The target is a GNAT family N-acetyltransferase from Bacillales.

Target sequence: MRKNYEIKVAETAEEIREALRLRNDVFVKEQKLFPQSDQDEHDEKAIFINAWSKKADRLAGTVRCYEDPEKSGIWWGGRLAVEEQFRIKGVGVYLIRAAVDEVTKQKAARFLATVQKENIRLFSKLGWVPCGEGLLMYGVPHQTMEMKLYEQAKAT

Starting nanobody, numbered sequentially along the chain like the target: QVQLVESGGGLVQAGGSLRLSCAASGSTFSKYDMGWYRQAPGKQRDFLAVISSFGITNYADSVKGRFTISRDNAKNTAYLQMNSLKVEDTAVYYCAANNPSYPSSQYWGQGTQVTVSS

Predicted complex (target, then binder):
């Protein structure tokens, strides 16, 4: 199943535009969390990671990660969007793991994400732990979660 | 930084209505998601309602159709209109605020007591 997808950091303007288009489809059109665009100031310096379906020859999912502009060494993952027909194929898991690998390469001190309630169990199964209280974000309650990057018990 | 002050709590009979207010100070209110939670004795603080800076709302299933969240950015105030109140709605009600662009700790008010009598 993993071999059906190419997971890589977006490097071209077109690859980033495709990621932003998928985010718009998911967060604006489907989930209606934003009236027109889910883009924010963090997109300019974010690392985008894309999952390409080899079989369908198109973008299946995307995630971003970025360093907190005020807290050096603190990285945030977010904007995880998976195209509807690929959601039962494990693409979200591949993207989350790729984001962890990428921020580790960036030598992040901490890696955090704000996670909607329906995804908390999935993130917990992947080794993320709750960090702090729930947050109100874009009209939806979220839970901040952390991936412990450097613990000895990293049994991947 | 943001300070939040709730008001409008009190004693009300079951089936009645109450409107809570949350006045915000010390920051740009229009950038914040505003929400309401409640906590009964010995229980966890429960999410009730949220309104985004864009006016998008969501509700806990337990209060859908009975509670309405709104905001007045000119007055830096969020509201919770509570209708068809039940004894089970008895709790301390807390206002919360968060800036989604900078996901730091959420700000909380001190709480206001709502008591629903049968």
């Amino acid at each position: 199943m993993r071999k059906n997808y190419e997971i890589k950091v977006a490097e071209t303007a077109e690859e980033i535009r495709e990621a932003l288009r998928l985010r718009n489809d998911v967060f604006v059109k489907e989930q209606k969390l934003f009236p027109q665009s889910d883009q924010d100031e963090h997109d300019e310096k974010a690392i985008f990671i894309n999952a390409w379906s080899k079989k369908a020859d198109r973008l299946a999912g995307t995630v971003r990660c970025y360093e907190d502009p005020e807290k050096s060494g603190i990285w945030w993952g977010g904007r995880l969007a998976v195209e509807e027909q690929f959601r039962i194929k494990g693409v979200g898991v591949y993207l989350i793991r790729a984001a962890v690998d990428e921020v580790t390469k960036q030598k992040a001190a901490r890696f955090l994400a704000t996670v909607q309630k329906e995804n908390i169990r999935l993130f917990s199964k992947l080794g993320w732990v709750p960090c702090g209280e729930g947050l109100l974000m874009y009209g939806v309650p979220h839970q901040t979660m952390e991936m412990k990057l450097y613990e000895q018990a990293k049994a991947t | 930084q943001v300070q939040l002050v709730e008001s409008g709590g009190g004693l009300v009979q079951a089936g009645g209505s109450l409107r809570l207010s949350c006045a915000a100070s010390g920051s740009t209110f229009s950038k914040y998601d505003m929400g309401w939670y409640r906590q009964a004795p010995g229980k966890q603080r429960d999410f009730l309602a949220v309104i985004s800076s864009f006016g998008i709302t969501n509700y806990a299933d337990s209060v859908k159709g009975r509670f309405t969240i709104s905001r007045d950015n000119a007055k830096n105030t969020a509201y919770l209109q509570m209708n068809s109140l039940k004894v089970e709605d008895t709790a301390v009600y807390y206002c919360a605020a968060n800036n989604p662009s900078y996901p730091s700790s959420q700000y909380w008010g001190q709480g206001t007591q709502v008591t629903v009598s049968s």

Every structure and binding outcome described here is computed rather than measured.

## Round 1

With valine in place of Ile56 and arginine in place of Ser101, the nanobody is predicted to bind better than the starting design. Val56 in CDR2 still touches target Leu33. Arg101 in CDR3 keeps the backbone hydrogen bond to target His42 and adds a salt bridge with Glu41, the likelier source of the gain. This variant becomes the template, the best design so far and the basis for further substitutions.

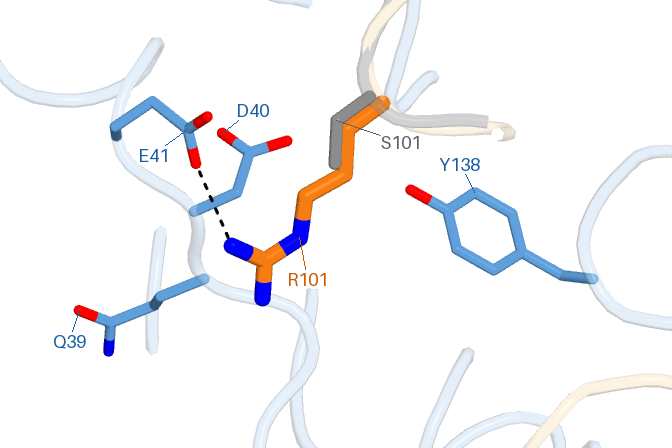
Arginine in place of Ser101 near target Asp40 and Glu41, with the old side chain gray, the new one orange and target residues blue. The close-ups each come from a single predicted structure, whose polar contacts are dashed; the text follows the consensus of the predictions, so the two can differ.

## Round 2

Threonine in place of Ser52, with aspartate in place of Ser104, is strongly detrimental to predicted binding. No reliable complex emerges, and the template stands. Ser52 lies against target Tyr138, where a branched side chain may not fit, while Ser104 only grazes target Lys71. Either substitution could be responsible.

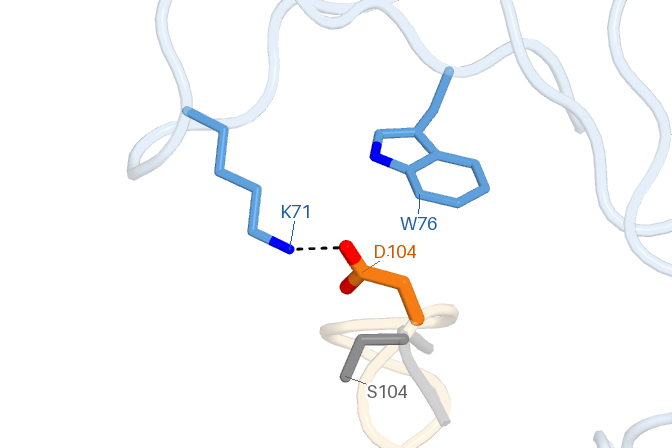
Aspartate in place of Ser104, with target Lys71 and Trp76.

## Round 3

By the model's reckoning, arginine in place of both Asp33 and Tyr102 makes a far weaker binder than the template, with no dependable placement. Asp33 in CDR1 rests against target Leu136, Met137 and Tyr138 and hydrogen-bonds to the backbone of Tyr138 and Gly139. Arginine is much longer and cannot accept such bonds. The variant also gives up Tyr102, which hydrogen-bonds to target Glu41 and contacts His42.

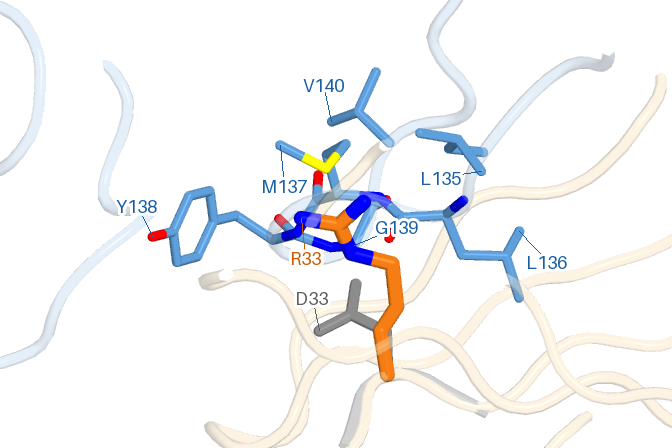
Arginine in place of Asp33, overlaid on the template's pose beside target Leu135 to Val140.

## Round 4

With aspartate in place of Ser52 and tyrosine in place of Arg101, predicted affinity falls sharply and the binding mode becomes uncertain. Tyrosine cannot form the salt bridge with target Glu41, and aspartate may bury a charge against target Tyr138.

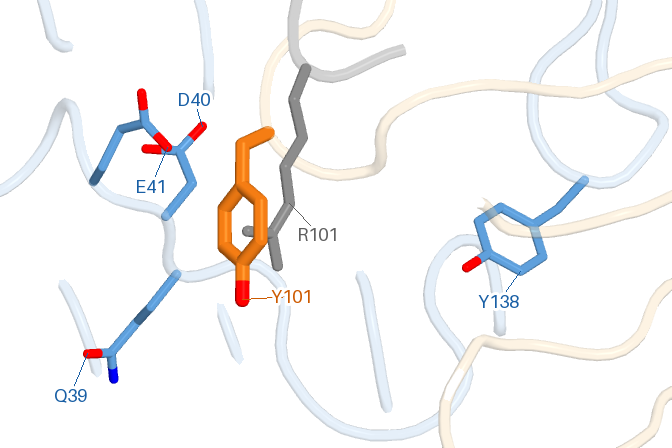
Tyrosine in place of Arg101, with target Asp40, Glu41 and Tyr138.

## Round 5

A variant with tyrosine in place of both Asp33 and Asn98 and proline in place of Phe54 is predicted to bind far worse than the template, without a credible pose. Asp33 and Asn98 both hydrogen-bond to the backbone of the target's Leu136 to Gly139 stretch, where large rings may find little room. Proline also removes the aromatic contact with target Phe34 and Pro35.

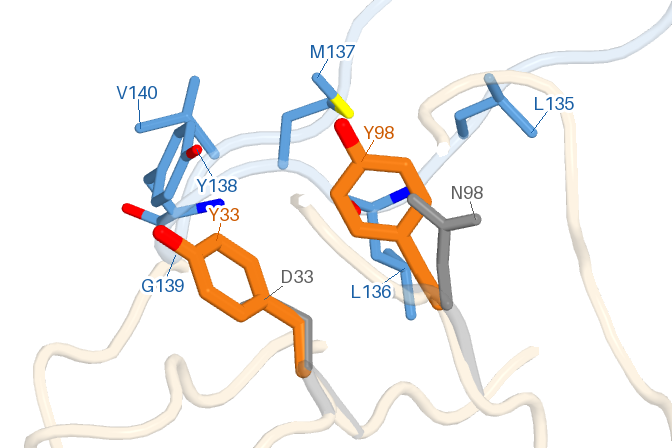
Tyrosines in place of Asp33 and Asn98, overlaid on the template's pose beside target Leu135 to Val140.

## Round 6

Alanine in place of Phe54, with serine in place of both Val56 and Arg101, is highly detrimental to modelled binding. The smaller side chains lose contact with target Leu33, Phe34 and Pro35, and the Glu41 salt bridge disappears. Neighboring contacts also thin out. New ones, from binder Arg45 to target Glu133 and binder Ser104 to target Asp68, apparently fail to compensate.

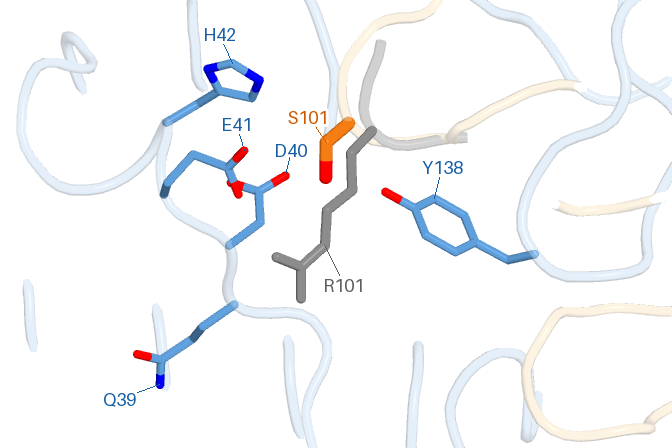
Serine in place of Arg101, with target Asp40, Glu41 and His42.

## Round 7

The model rates isoleucine in place of Thr57, with threonine in place of Asn58, as a stronger binder than the template. Thr58 retains the hydrogen bond to the backbone of target Gly139 and adds contact with Pro141, plausibly through its methyl group. Binder Val50 and Val56 also reach target Val140 and Gly139, respectively. Position 57 remains peripheral, though its contribution is not isolated. Both substitutions enter the template.

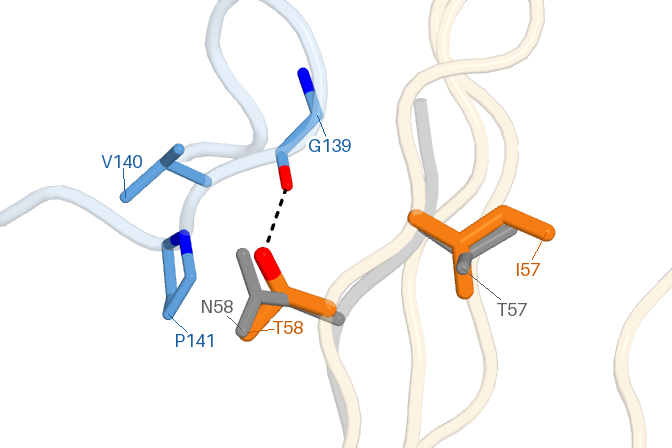
Threonine in place of Asn58 and isoleucine in place of Thr57, beside target Gly139, Val140 and Pro141.

## Round 8

Valine in place of Phe54 and arginine in place of Gln106 together lower predicted affinity steeply, leaving no trustworthy pose. Valine offers less surface to target Phe34 and Pro35. Gln106 lies along target Leu135 and Leu136 and hydrogen-bonds to the backbone of Gly134 and Leu136, an arrangement the longer arginine may not reproduce.

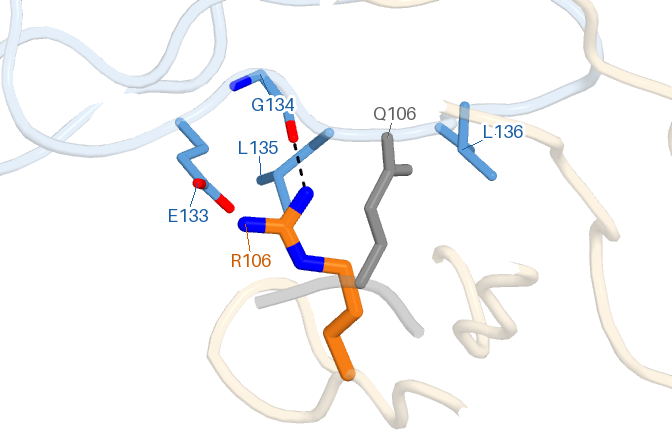
Arginine in place of Gln106, beside target Glu133 to Leu136.

## Round 9

With proline in place of Ser53, tyrosine in place of Phe54 and glycine in place of Ser104, the nanobody is predicted to bind better than the template. Tyr54 preserves the ring contact with target Phe34 and Pro35, position 53 still makes no lasting contact, and Gly104 only brushes target Leu135. Binder Asn98 loses its packing against target Leu136, and binder Gln106 its bond to Gly134. The contacts therefore do not explain the gain, which may reflect loop shape. All three substitutions are carried forward.

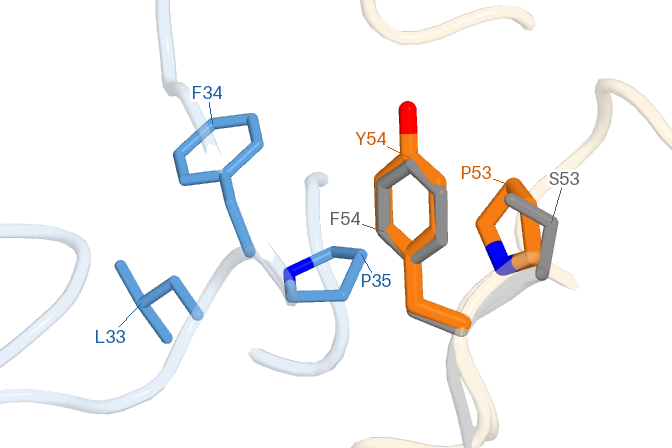
Tyrosine in place of Phe54 and proline in place of Ser53, near target Leu33, Phe34 and Pro35.

## Round 10

Tyrosine in place of Thr58, with asparagine in place of Ser105, is very detrimental to computed binding. Tyr58 still meets target Pro141 but loses the backbone hydrogen bond to Gly139, which both threonine and asparagine make from this position. That loss probably matters more than Asn105 giving up a faint contact with target Leu135. Binder Gln106 regains its bond to target Gly134, but the template stands.

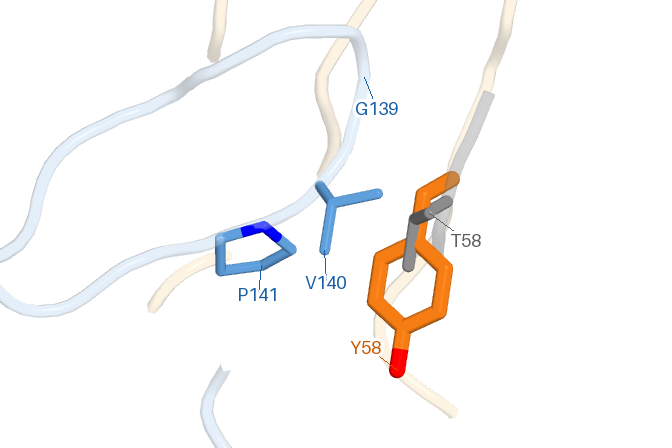
Tyrosine in place of Thr58, beside target Gly139, Val140 and Pro141.

## Round 11

By the model's estimate, isoleucine in place of Asp33 and aspartate in place of Gly35 give a much weaker binder, with no settled pose. The isoleucine side chain cannot hydrogen-bond to the target backbone at Tyr138 and Gly139. Gly35 sits just at the edge of target Leu136, so aspartate may force a charge against a nonpolar surface.

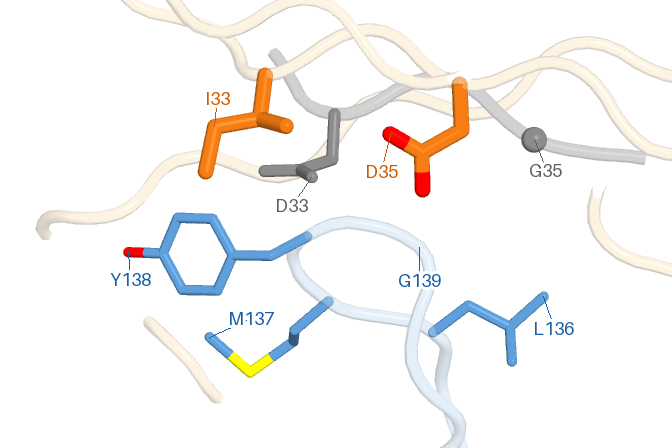
Isoleucine in place of Asp33 and aspartate in place of Gly35, beside target Leu136 to Gly139.

## Round 12

With phenylalanine in place of Gly35, glutamate in place of Ala96 and tyrosine in place of Arg101, predicted affinity drops greatly and no reliable complex forms. Gly35 and Ala96 both border target Leu136, where added bulk could cause crowding. The variant also removes the arginine that now lies against target Asp40 as well as pairing with Glu41.

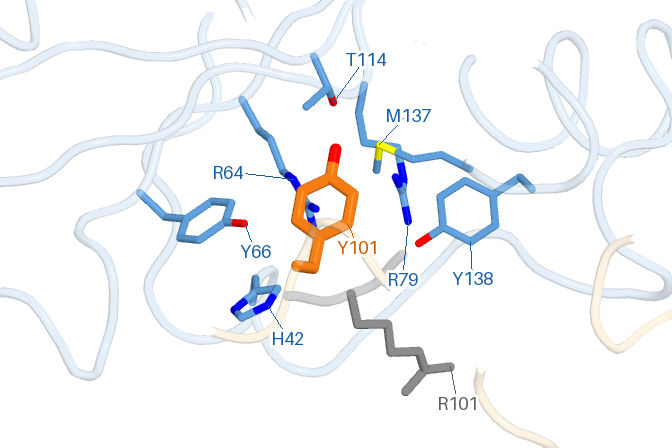
Tyrosine in place of Arg101, overlaid on the template's pose near target His42, Tyr66 and Tyr138.

## Round 13

Tryptophan in place of Asp33, phenylalanine in place of Pro103 and methionine in place of Gln106 yield a variant predicted to bind far worse than the template. Its position on the target is unresolved. The polar groups that bond to the target backbone from positions 33 and 106 are replaced, and phenylalanine may overfill the space Pro103 occupies among target Trp76, Thr114 and Met137.

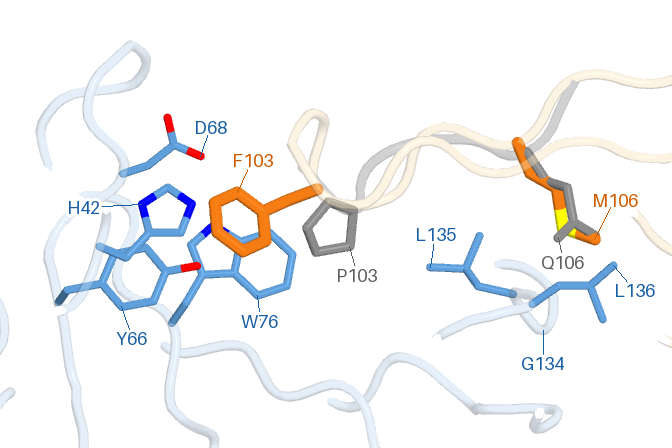
Phenylalanine in place of Pro103 and methionine in place of Gln106, overlaid on the template's pose near target Trp76, Leu135 and Leu136.

## Round 14

Asparagine in place of Thr58 and serine in place of Arg101, both returns to starting residues, are jointly detrimental to predicted binding. The hydrogen bonds to target Gly139 and His42 survive, but these positions no longer engage Pro141, Asp40 or Glu41. This supports a role for the added packing and charge pairing without separating them.

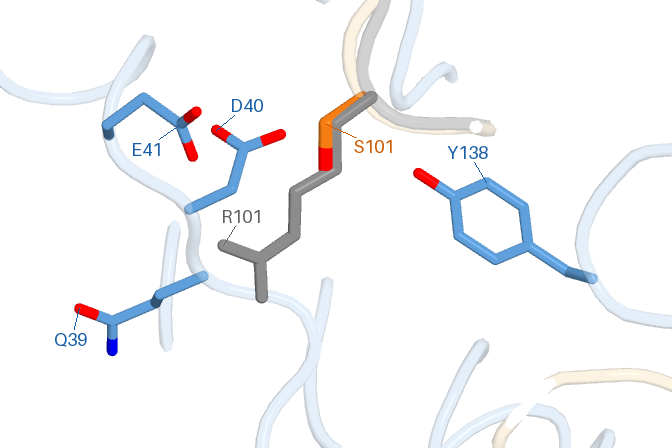
Serine in place of Arg101, with target Gln39, Asp40 and Glu41.

## Round 15

The model finds a far weaker binder, with no convincing pose, when serine stands in place of both Asp33 and Asn98 and isoleucine in place of Val56. Serine may be too short to reach the target backbone at Leu136, Tyr138 and Gly139. Isoleucine is a less likely cause, since the starting design accommodates it beside target Leu33.

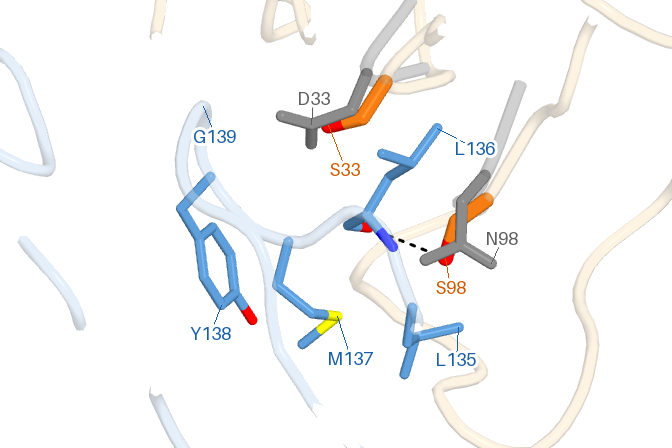
Serines in place of Asp33 and Asn98, beside target Leu135 to Gly139.

## Round 16

With isoleucine in place of Val56 and lysine in place of Pro100, predicted affinity decreases greatly. Ile56 keeps target Gly139 but loses Leu33. Lys100 still contacts target Met137 and Tyr138, yet the rest of CDR3 changes: Arg101 leaves target Asp40, Tyr102 loses its bond to Glu41, and Pro103 leaves Thr114, while contacts appear with target Pro69, Gly134 and Leu136. Proline may be holding this loop in shape.

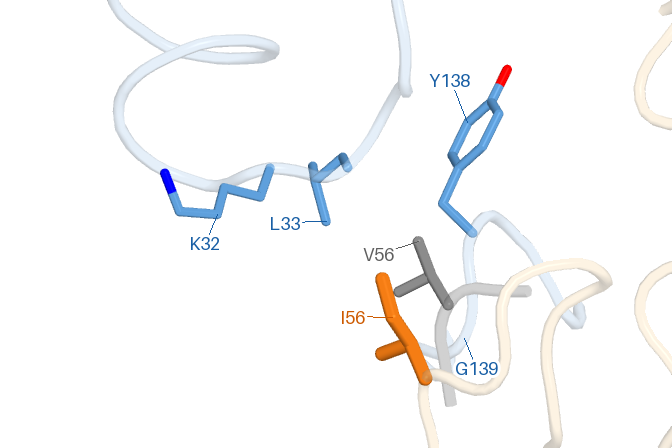
Isoleucine in place of Val56, with target Leu33, Tyr138 and Gly139.

## Resulting design and target preferences

The best design is the round 9 variant, which combines the substitutions of rounds 1, 7 and 9. It is predicted to bind far better than the starting nanobody, with a confidently modelled interface.

Final sequence: QVQLVESGGGLVQAGGSLRLSCAASGSTFSKYDMGWYRQAPGKQRDFLAVISPYGVITYADSVKGRFTISRDNAKNTAYLQMNSLKVEDTAVYYCAANNPRYPGSQYWGQGTQVTVSS

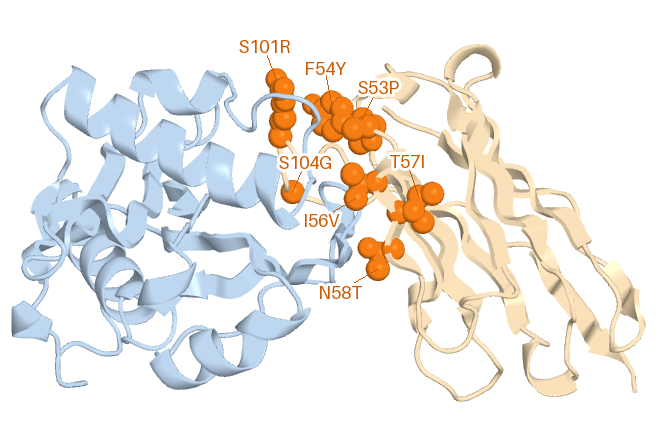
The whole final complex, with the target pale blue, the binder pale orange and side chains that differ from the start as orange spheres.

Because substitutions come in groups, preferences at single positions are inferences. The predictions favor a binder that grips the target's Leu135 to Pro141 stretch, with polar side chains sized to bond to its backbone: Asp33, Thr58, Asn98 and Gln106. Binder Tyr37, Phe47 and Val50 cover target Leu136, and the small Ser52 fits against target Tyr138.

Around this core, they favor an aromatic ring at binder position 54 for target Phe34 and Pro35, and valine at 56 for Leu33. In CDR3, Arg101 and Tyr102 suit the target's Asp40 to His42 patch, flanked by prolines at 100 and 103 that contact target Met137.

The predictions argue against replacing Asp33, removing the positive charge at 101 or the ring at 54, and adding bulk or charge at binder positions 35, 52 and 96. They also disfavor large side chains that sacrifice a hydrogen bond to the target backbone.